The binder lies across a mostly helical face of the target. Leucines, an isoleucine and a valine form its greasy centre, ringed by polar asparagine, serine and histidine and by acidic and basic side chains. The target is a CARD domain-containing protein from Candidatus Levybacteria, and the sequence shown may be only one domain of it.

Target sequence: MLKHFYSYIVETESIEIELANLDLSEKEKEHLLRLVDSNINHSVVDTILSELCEEDKKEFLKHIKNKNQEKSWKMLYSKIQNAEEKIKKAAEDVKKEILEDIRALKKAK

The binder is a 72-residue minibinder that uses its second and third helices for contact.

Starting binder sequence: PSNEEIREEIARVMAEAEEAIKEPTSELQTLAAILFRRFVSTFKENGSEEVLEEFLEELKEDAEFIRELAAQ

Computed backbone of the complex, before any changes:
Amino acid sequence: MLKHFYSYIVETESIEIELANLDLSEKEKEHLLRLVDSNINHSVVDTILSELCEEDKKEFLKHIKNKNQEKSWKMLYSKIQNAEEKIKKAAEDVKKEILEDIRALKKAK
Amino acid sequence: PSNEEIREEIARVMAEAEEAIKEPTSELQTLAAILFRRFVSTFKENGSEEVLEEFLEELKEDAEFIRELAAQ
């Protein structure tokens, strides 16, 4: 299920695998994944907004709020050079840091 | 005043959630605190009213989740 316009190019399976090694219920894993999603989403959106002028920022946020994937990508392709690559990098950077935090927690004894 | 009111609400929501999870007692609470604090740190650096309003509902949802975890 795709939650965000960029979800088809971002995967969280690696994080899900690392969470599976913790003694957590399915509800607890779901809640943690919502927090993970918040982190990734904010990083992606922040990256996008840093590339847009003020008028375009408002229009872009409107497309996100309306969950309009087509208009979101159409705008990004026209306004941001290498938009898909930049979005992937923003998401991957956050995922890497989160994975490091989970792995550090497992080794803290 | 509108931007200021949003920032005050953000500060209140953050403070209530942080108080709830300030002494985590489990791996779950510890990881949740790490993730929540990372998300919150970006709000401190953003100045745009549109960005703050856009993410305020997400912040409230995450903070409610933190408080729910702490109540366990």

In the starting model, binder Leu28, Leu31 and Leu35 on helix 2 lie against target Leu24, Leu32, Leu35, Val36, Ile98 and Ile102. Further along that helix, binder Arg38 pairs with target Glu97, while Phe39 and Thr42 meet target His42. On helix 3, binder Glu50 pairs with target Lys58, Phe55 covers target His42 and Val45, and Phe65 rests on target His31 and Leu35. Structures and outcomes alike are computed, not measured: each change in binding reflects how a structure prediction model rates that variant's interface.

## Variant 1: positions 38, 39 and 42

The changes are arginine 38 to lysine, phenylalanine 39 to serine and threonine 42 to leucine, all on helix 2. Binding outlook: likely neutral, so the starting design stays the best so far. Lys38 keeps the salt bridge to target Glu97 and adds one to Asp101. Leu42 gives up Thr42's hydrogen bond to target His42, but Ser39 now makes one. That exchange may be why the prediction holds level.

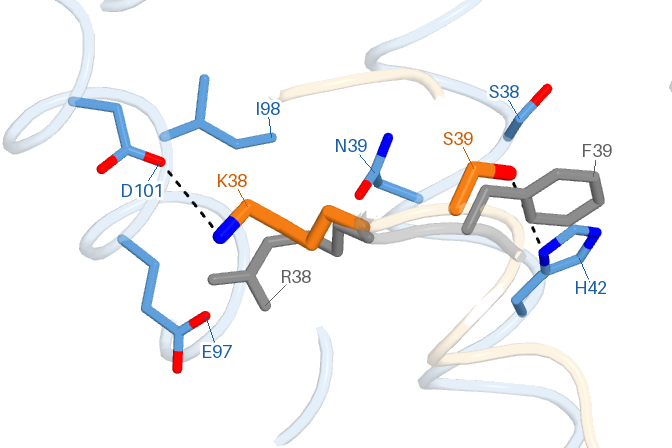
Arginine 38 to lysine and phenylalanine 39 to serine near target Asn39, His42, Glu97 and Asp101, with the old side chains gray, the new ones orange and the target's residues blue. Throughout, dashed lines are the polar contacts of just the one model drawn; the description keeps to bonds found in a majority of the models.

## Variant 2: position 31

The change is leucine 31 to methionine, in the middle of helix 2. Carrying it, the binder is predicted to bind about as well as the best design so far, which is kept. Leu31 sits against target Leu32 and Ile102; Met31 holds both and also touches Leu105. One flexible nonpolar side chain replaces another, which probably explains the small effect.

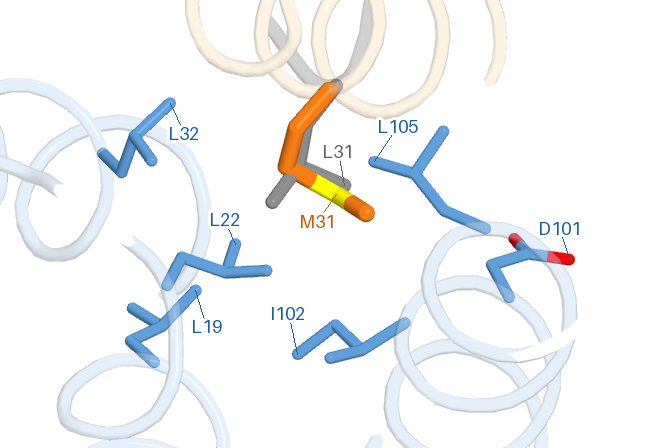
Leucine 31 to methionine beside target Leu32, Ile102 and Leu105.

## Variant 3: position 68

The change is glutamate 68 to aspartate, near the end of helix 3. Predicted target affinity versus the best design so far: similar, and nothing is carried forward. Glu68 only grazes target His31, and the shorter Asp68 makes no lasting contact. With so little contact to lose, a level result is unsurprising.

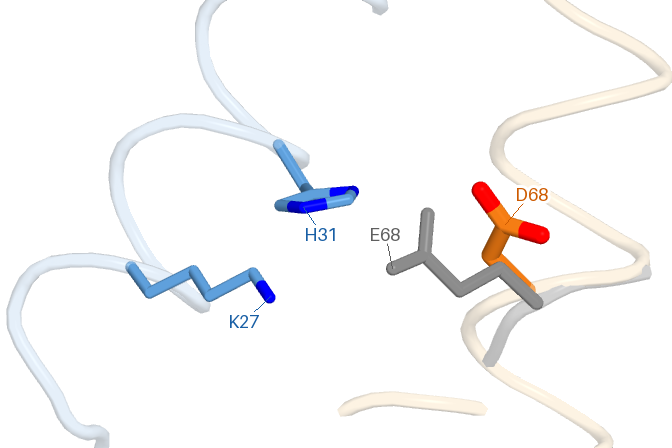
Glutamate 68 to aspartate near target Lys27 and His31.

## Variant 4: position 68 again

The change is glutamate 68 to glutamine, which keeps the length but removes the charge. The expected change in binding is none, and the best design so far stands. Gln68 also loses the faint touch on target His31. Neither charge nor length seems to matter much here, probably because the side chain sits at the margin of the interface.

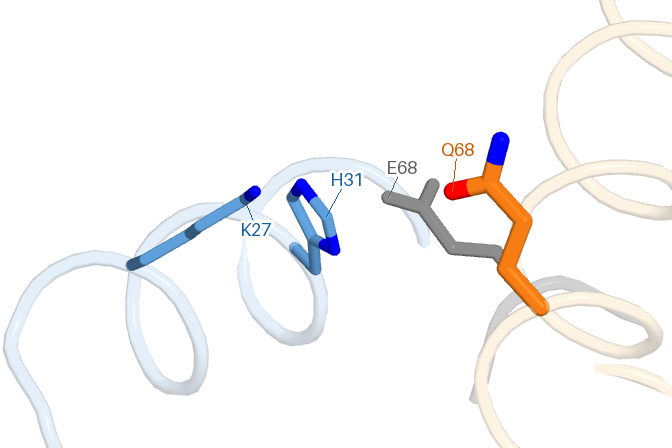
Glutamate 68 to glutamine near target Lys27 and His31.

## Variant 5: position 55

The change is phenylalanine 55 to alanine, on helix 3. The complex with this variant is predicted to bind less tightly than the best design so far, so Phe55 is kept. Its ring covers target His42 and Val45; Ala55 reaches only the edge of His42. The loss of that nonpolar bulk is a likely reason.

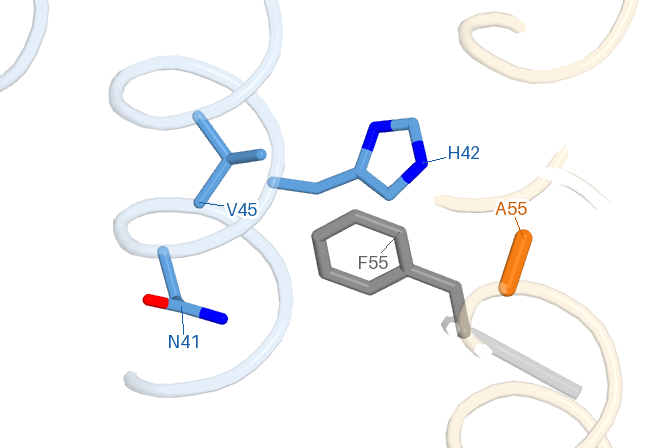
Phenylalanine 55 to alanine beside target Asn41, His42 and Val45.

## Variant 6: positions 28, 31 and 35

The changes are leucine 28, leucine 31 and leucine 35, each to arginine. Binding outlook: likely negative, and by a large margin, so all three leucines stay. Together they cover target Leu24, Leu32, Leu35, Val36, Ile98 and Ile102. The model cannot place any of the new arginines with confidence. Three positive charges facing a greasy surface probably cost a great deal, though the variant cannot say which one costs most.

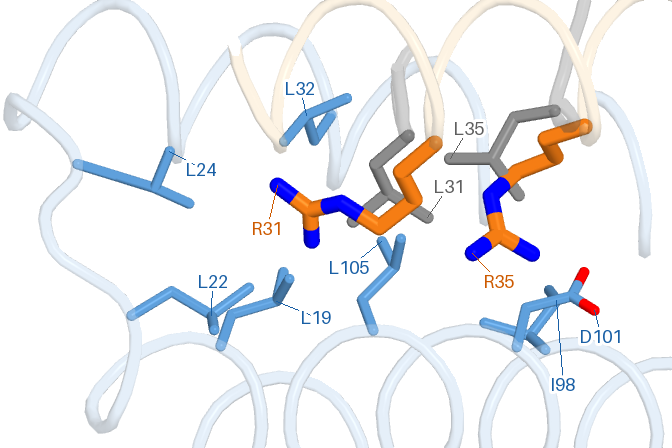
Leucine 31 and leucine 35 to arginine near target Leu24, Leu32, Ile98, Asp101 and Leu105.

## Variant 7: position 30

The change is threonine 30 to lysine, on helix 2. Carrying it, the binder is predicted to bind better than the best design so far, and Lys30 is carried forward. Both side chains touch target Leu105, so the direct contact does not explain the gain. Elsewhere, binder Lys44 now pairs with target Asp46, Glu61 pairs with Arg34, and Glu58 hydrogen-bonds to Asn41. These added polar contacts may contribute.

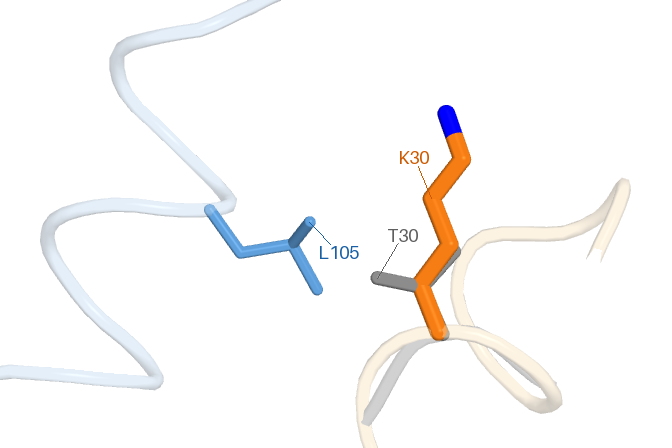
Threonine 30 to lysine beside target Leu105.

## Variant 8: position 65

The change is phenylalanine 65 to lysine, on helix 3 of the Lys30 design. Predicted target affinity versus the best design so far: much lower, so Phe65 stays. Phe65 lies against target His31 and Arg34, while Lys65 keeps only His31. The Lys44 to Asp46 and Glu58 to Asn41 contacts also disappear. In this setting, losing the ring's nonpolar surface is a plausible cause.

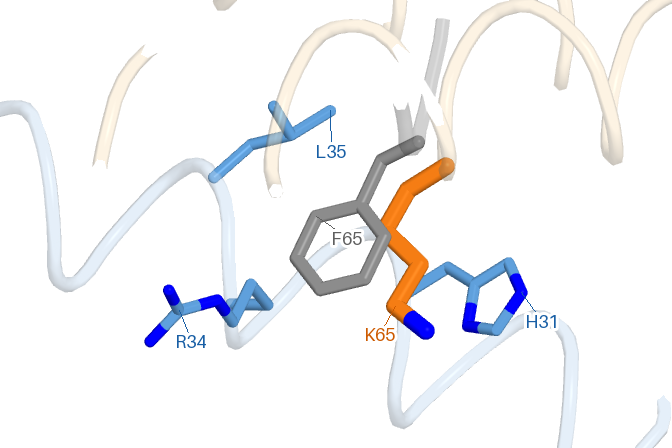
Phenylalanine 65 to lysine near target His31, Arg34 and Leu35.

## Variant 9: positions 31, 55 and 69

The changes are leucine 31 to isoleucine, phenylalanine 55 to glutamate and leucine 69 to aspartate. The expected change in binding is none, and the best design so far stands. Ile31 still covers target Leu32 and now touches Leu105 in place of Ile102. Glu55 and Asp69 lose their lasting contacts, with His42 and His31 respectively. The contacts do not explain why those losses go unpunished.

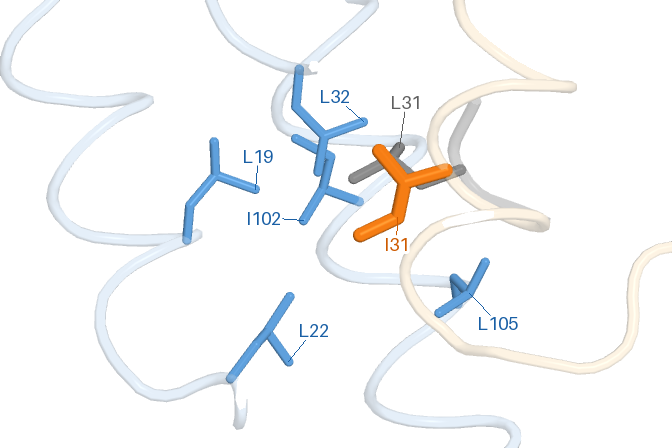
Leucine 31 to isoleucine beside target Leu32, Ile102 and Leu105.

## Variant 10: positions 32, 48 and 65

The changes are alanine 32 to glycine, serine 48 to glutamate and phenylalanine 65 to lysine. The complex with this variant is predicted to bind far less tightly than the best design so far, and none of the changes is kept. Gly32 still only brushes target Leu32 and Leu35. Glu48 comes near target Glu54, an unfavorable pairing of like charges. Lys65 again keeps His31 but loses Arg34, so it may account for much of the drop.

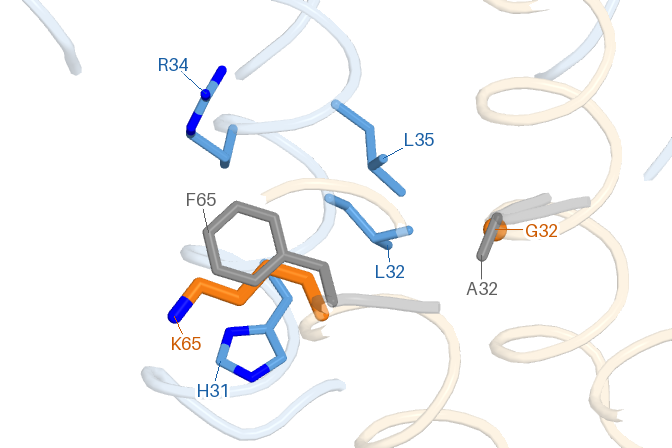
Phenylalanine 65 to lysine and alanine 32 to glycine near target His31, Leu32, Arg34 and Leu35.

## Variant 11: positions 51, 55 and 69

The changes are valine 51 to isoleucine, phenylalanine 55 to histidine and leucine 69 to phenylalanine, all on helix 3. Binding outlook: likely negative, strongly so, and the best design so far is unchanged. The new side chains touch as much or more: Ile51 meets target Leu49, His55 meets His42 and Val45, and Phe69 meets His31 and Leu32. Binder Lys44 loses its salt bridge to target Asp46, but that alone hardly explains so large a drop.

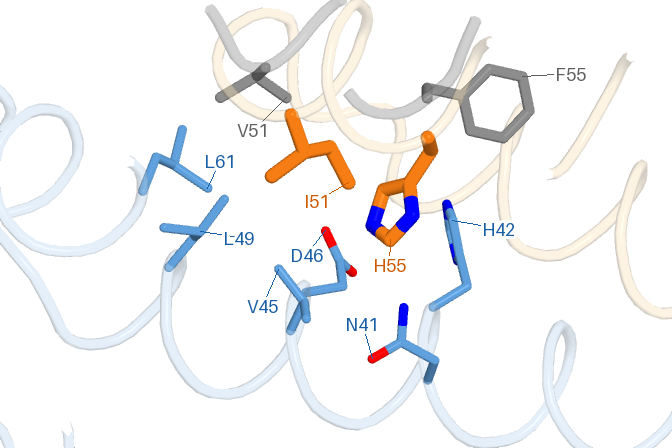
Valine 51 to isoleucine and phenylalanine 55 to histidine near target His42, Val45, Leu49 and Leu61.

## Variant 12: positions 48, 55 and 61

The changes are serine 48 to glycine, phenylalanine 55 to methionine and glutamate 61 to methionine. Carrying them, the binder is predicted to bind worse than the best design so far, which is kept. Met55 still covers target His42 and adds Val45. Met61, being uncharged, cannot keep Glu61's salt bridge to target Arg34, a possible reason for the loss, though the three changes are not separated.

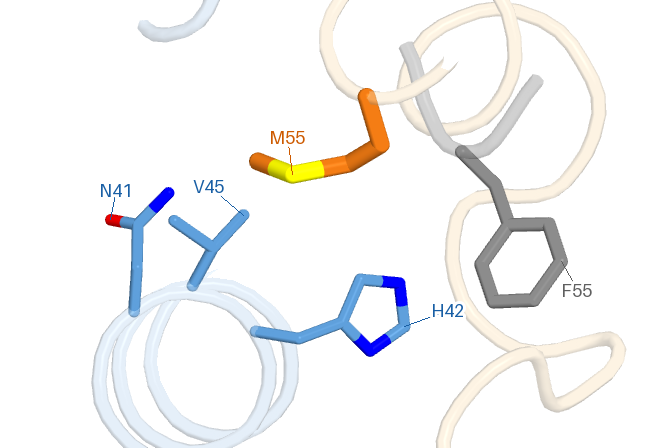
Phenylalanine 55 to methionine beside target Asn41, His42 and Val45.

## Variant 13: position 42

The change is threonine 42 to isoleucine, late in helix 2. Predicted target affinity versus the best design so far: lower, so Thr42 stays. Thr42 both touches and hydrogen-bonds to target His42. Ile42 touches Asn39, His42 and Ser43, but its nonpolar side chain cannot form that hydrogen bond. More contact apparently does not make up for the missing polar group.

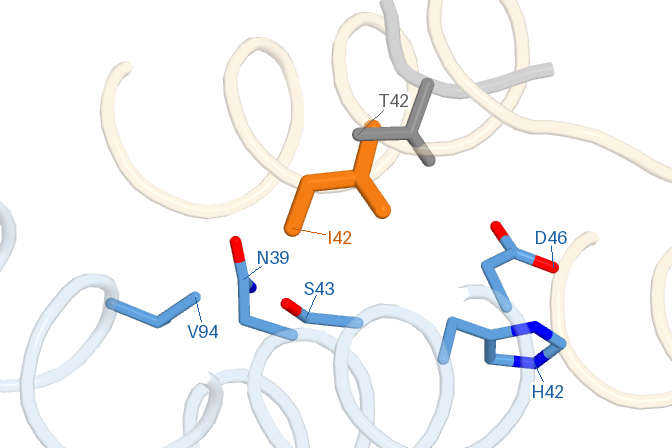
Threonine 42 to isoleucine near target Asn39, His42, Ser43 and Asp46.

## Variant 14: positions 28, 62 and 65

The changes are leucine 28 to alanine, aspartate 62 to asparagine and phenylalanine 65 to lysine. The expected change in binding is a large increase, and all three are carried forward. Ala28 keeps only target Glu28 of Leu28's contacts. Asn62 still touches Leu35 and hydrogen-bonds to Ser38. Lys65 now reaches His31, Arg34 and Leu35, despite the like charge of Arg34. Lysine 65 fared badly before, so its effect seems to depend on its surroundings; which change brings the gain is unresolved.

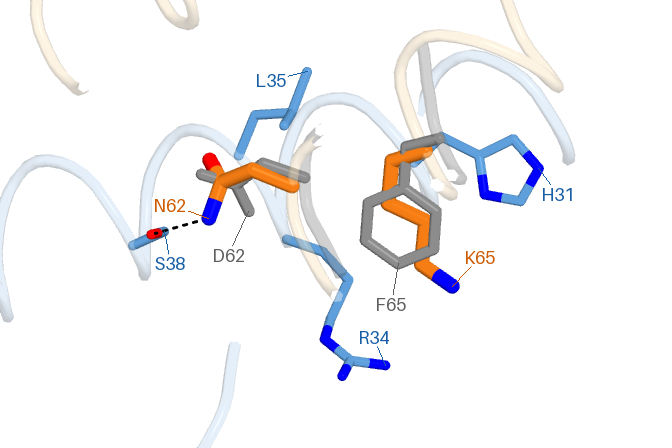
Phenylalanine 65 to lysine and aspartate 62 to asparagine near target His31, Arg34, Leu35 and Ser38.

## Variant 15: position 27

The change is glutamate 27 to lysine, at the start of the helix 2 contact region. The complex with this variant is predicted to bind about as tightly as the best design so far, so Glu27 is retained. Glu27's side chain hydrogen-bonds to the backbone of target Asp23; Lys27's does so to the backbone of Leu105, and also touches that residue. One polar contact replaces another, which may balance the change.

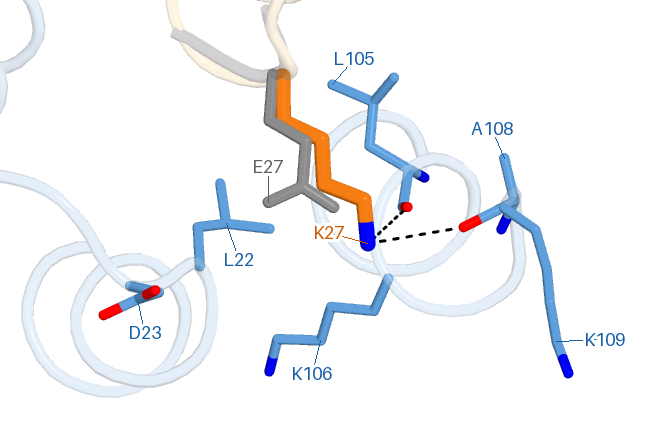
Glutamate 27 to lysine near target Asp23, Leu105 and Lys109.

## Variant 16: positions 27, 32 and 50

The changes are glutamate 27 to histidine, alanine 32 to methionine and glutamate 50 to tyrosine. Binding outlook: likely negative, by a wide margin, and the best design so far stands. All three new side chains gain contacts, including Met32 with target His31, Leu32 and Leu35. Yet binder Leu35 loses target Val36 and Asn39, and Tyr50 no longer meets Lys58. Larger side chains may disturb contacts that already fit, but the causes cannot be separated.

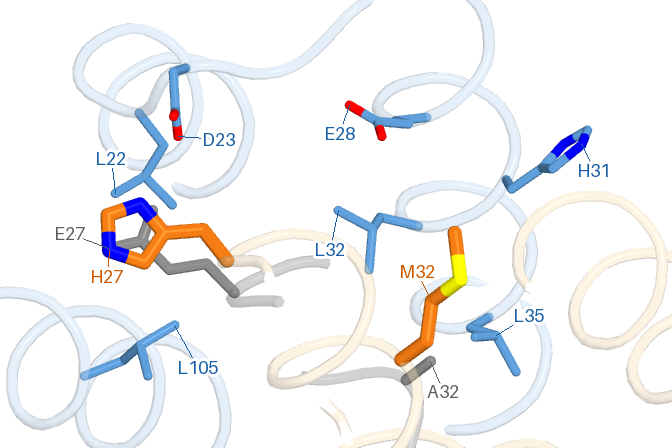
Glutamate 27 to histidine and alanine 32 to methionine near target Asp23, His31, Leu32, Leu35 and Leu105.

## Variant 17: positions 21, 27 and 61

The changes are isoleucine 21 to lysine, glutamate 27 to arginine and glutamate 61 to lysine. Carrying them, the binder is predicted to bind far worse than the best design so far, which is kept. Residue 21 has no lasting target contact before or after. Arg27 sits by target Lys109, and Lys61 loses the salt bridge to Arg34. Added positive charge near a basic part of the target is a likely problem, with the blame still shared.

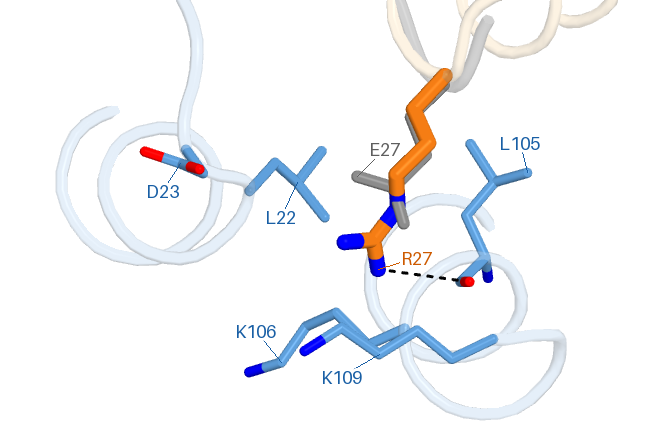
Glutamate 27 to arginine near target Asp23, Leu105, Lys106 and Lys109.

## Variant 18: position 54

The change is glutamate 54 to asparagine, on helix 3. Predicted target affinity versus the best design so far: similar, so Glu54 remains. Both side chains rest on target Leu61, and no other contact shifts. A nonpolar neighbor has little use for the glutamate's charge, which may be why its removal hardly registers.

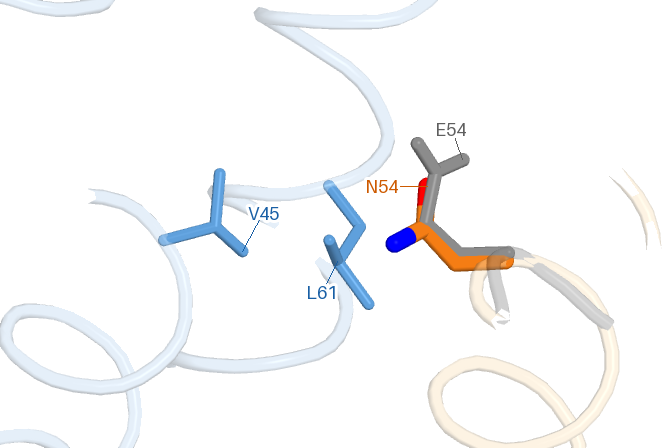
Glutamate 54 to asparagine near target Val45 and Leu61.

## Variant 19: position 28

The change is alanine 28 to tryptophan, on helix 2. The expected change in binding is a large decrease, and Ala28 stays. Trp28 touches target Glu28, His31 and Leu32 and hydrogen-bonds to His31, where Ala28 meets only Glu28. Meanwhile, binder Leu35 loses target Val36 and Asn39. The bulky ring system may gain its own contacts at the expense of better ones nearby.

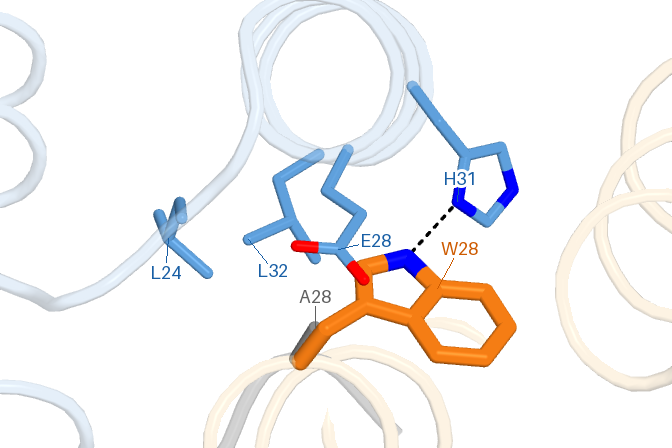
Alanine 28 to tryptophan near target Leu24, Glu28, His31 and Leu32.

## The best design overall

The best design is the one from variant 14, carrying Lys30, Ala28, Asn62 and Lys65. It is predicted to bind far better than the starting design.

Final binder sequence: PSNEEIREEIARVMAEAEEAIKEPTSEAQKLAAILFRRFVSTFKENGSEEVLEEFLEELKENAEKIRELAAQ

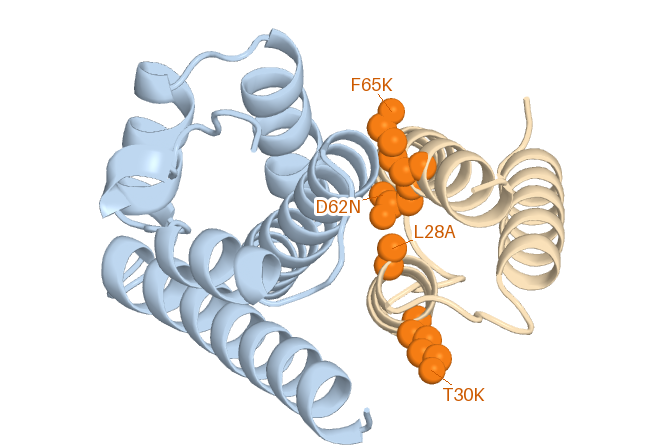
The whole final complex, with the target pale blue, the binder pale orange and the side chains that differ from the start shown as orange spheres.

## What this target wants from a binder

The predictions favor a nonpolar stripe on helix 2. Position 31 tolerates leucine or methionine, and probably isoleucine, against target Leu32, Ile102 and Leu105. Leu35 covers target Leu35, Val36 and Ile98. Arginines at 28, 31 and 35 together are strongly disfavored. Position 28 works as alanine in the best design, where tryptophan is much worse.

Around that stripe, polar side chains should match their partners. A positive residue at 38 suits target Glu97 and Asp101, threonine at 42 suits His42, and glutamate at 61 probably suits Arg34. Lysine at 30 is the one gain that a single change isolates, though its contacts do not explain it.

Some lessons stay conditional. Lysine at 65 is predicted to hurt with Leu28 and Asp62 but belongs to the best design with Ala28 and Asn62. At 55, phenylalanine is the safest choice: alanine alone is worse, yet glutamate passes in one combination. Positions 54 and 68 appear forgiving, as does 27 for lysine. The predictions advise against adding bulk merely to gain contacts, and against judging a side chain apart from its neighbors.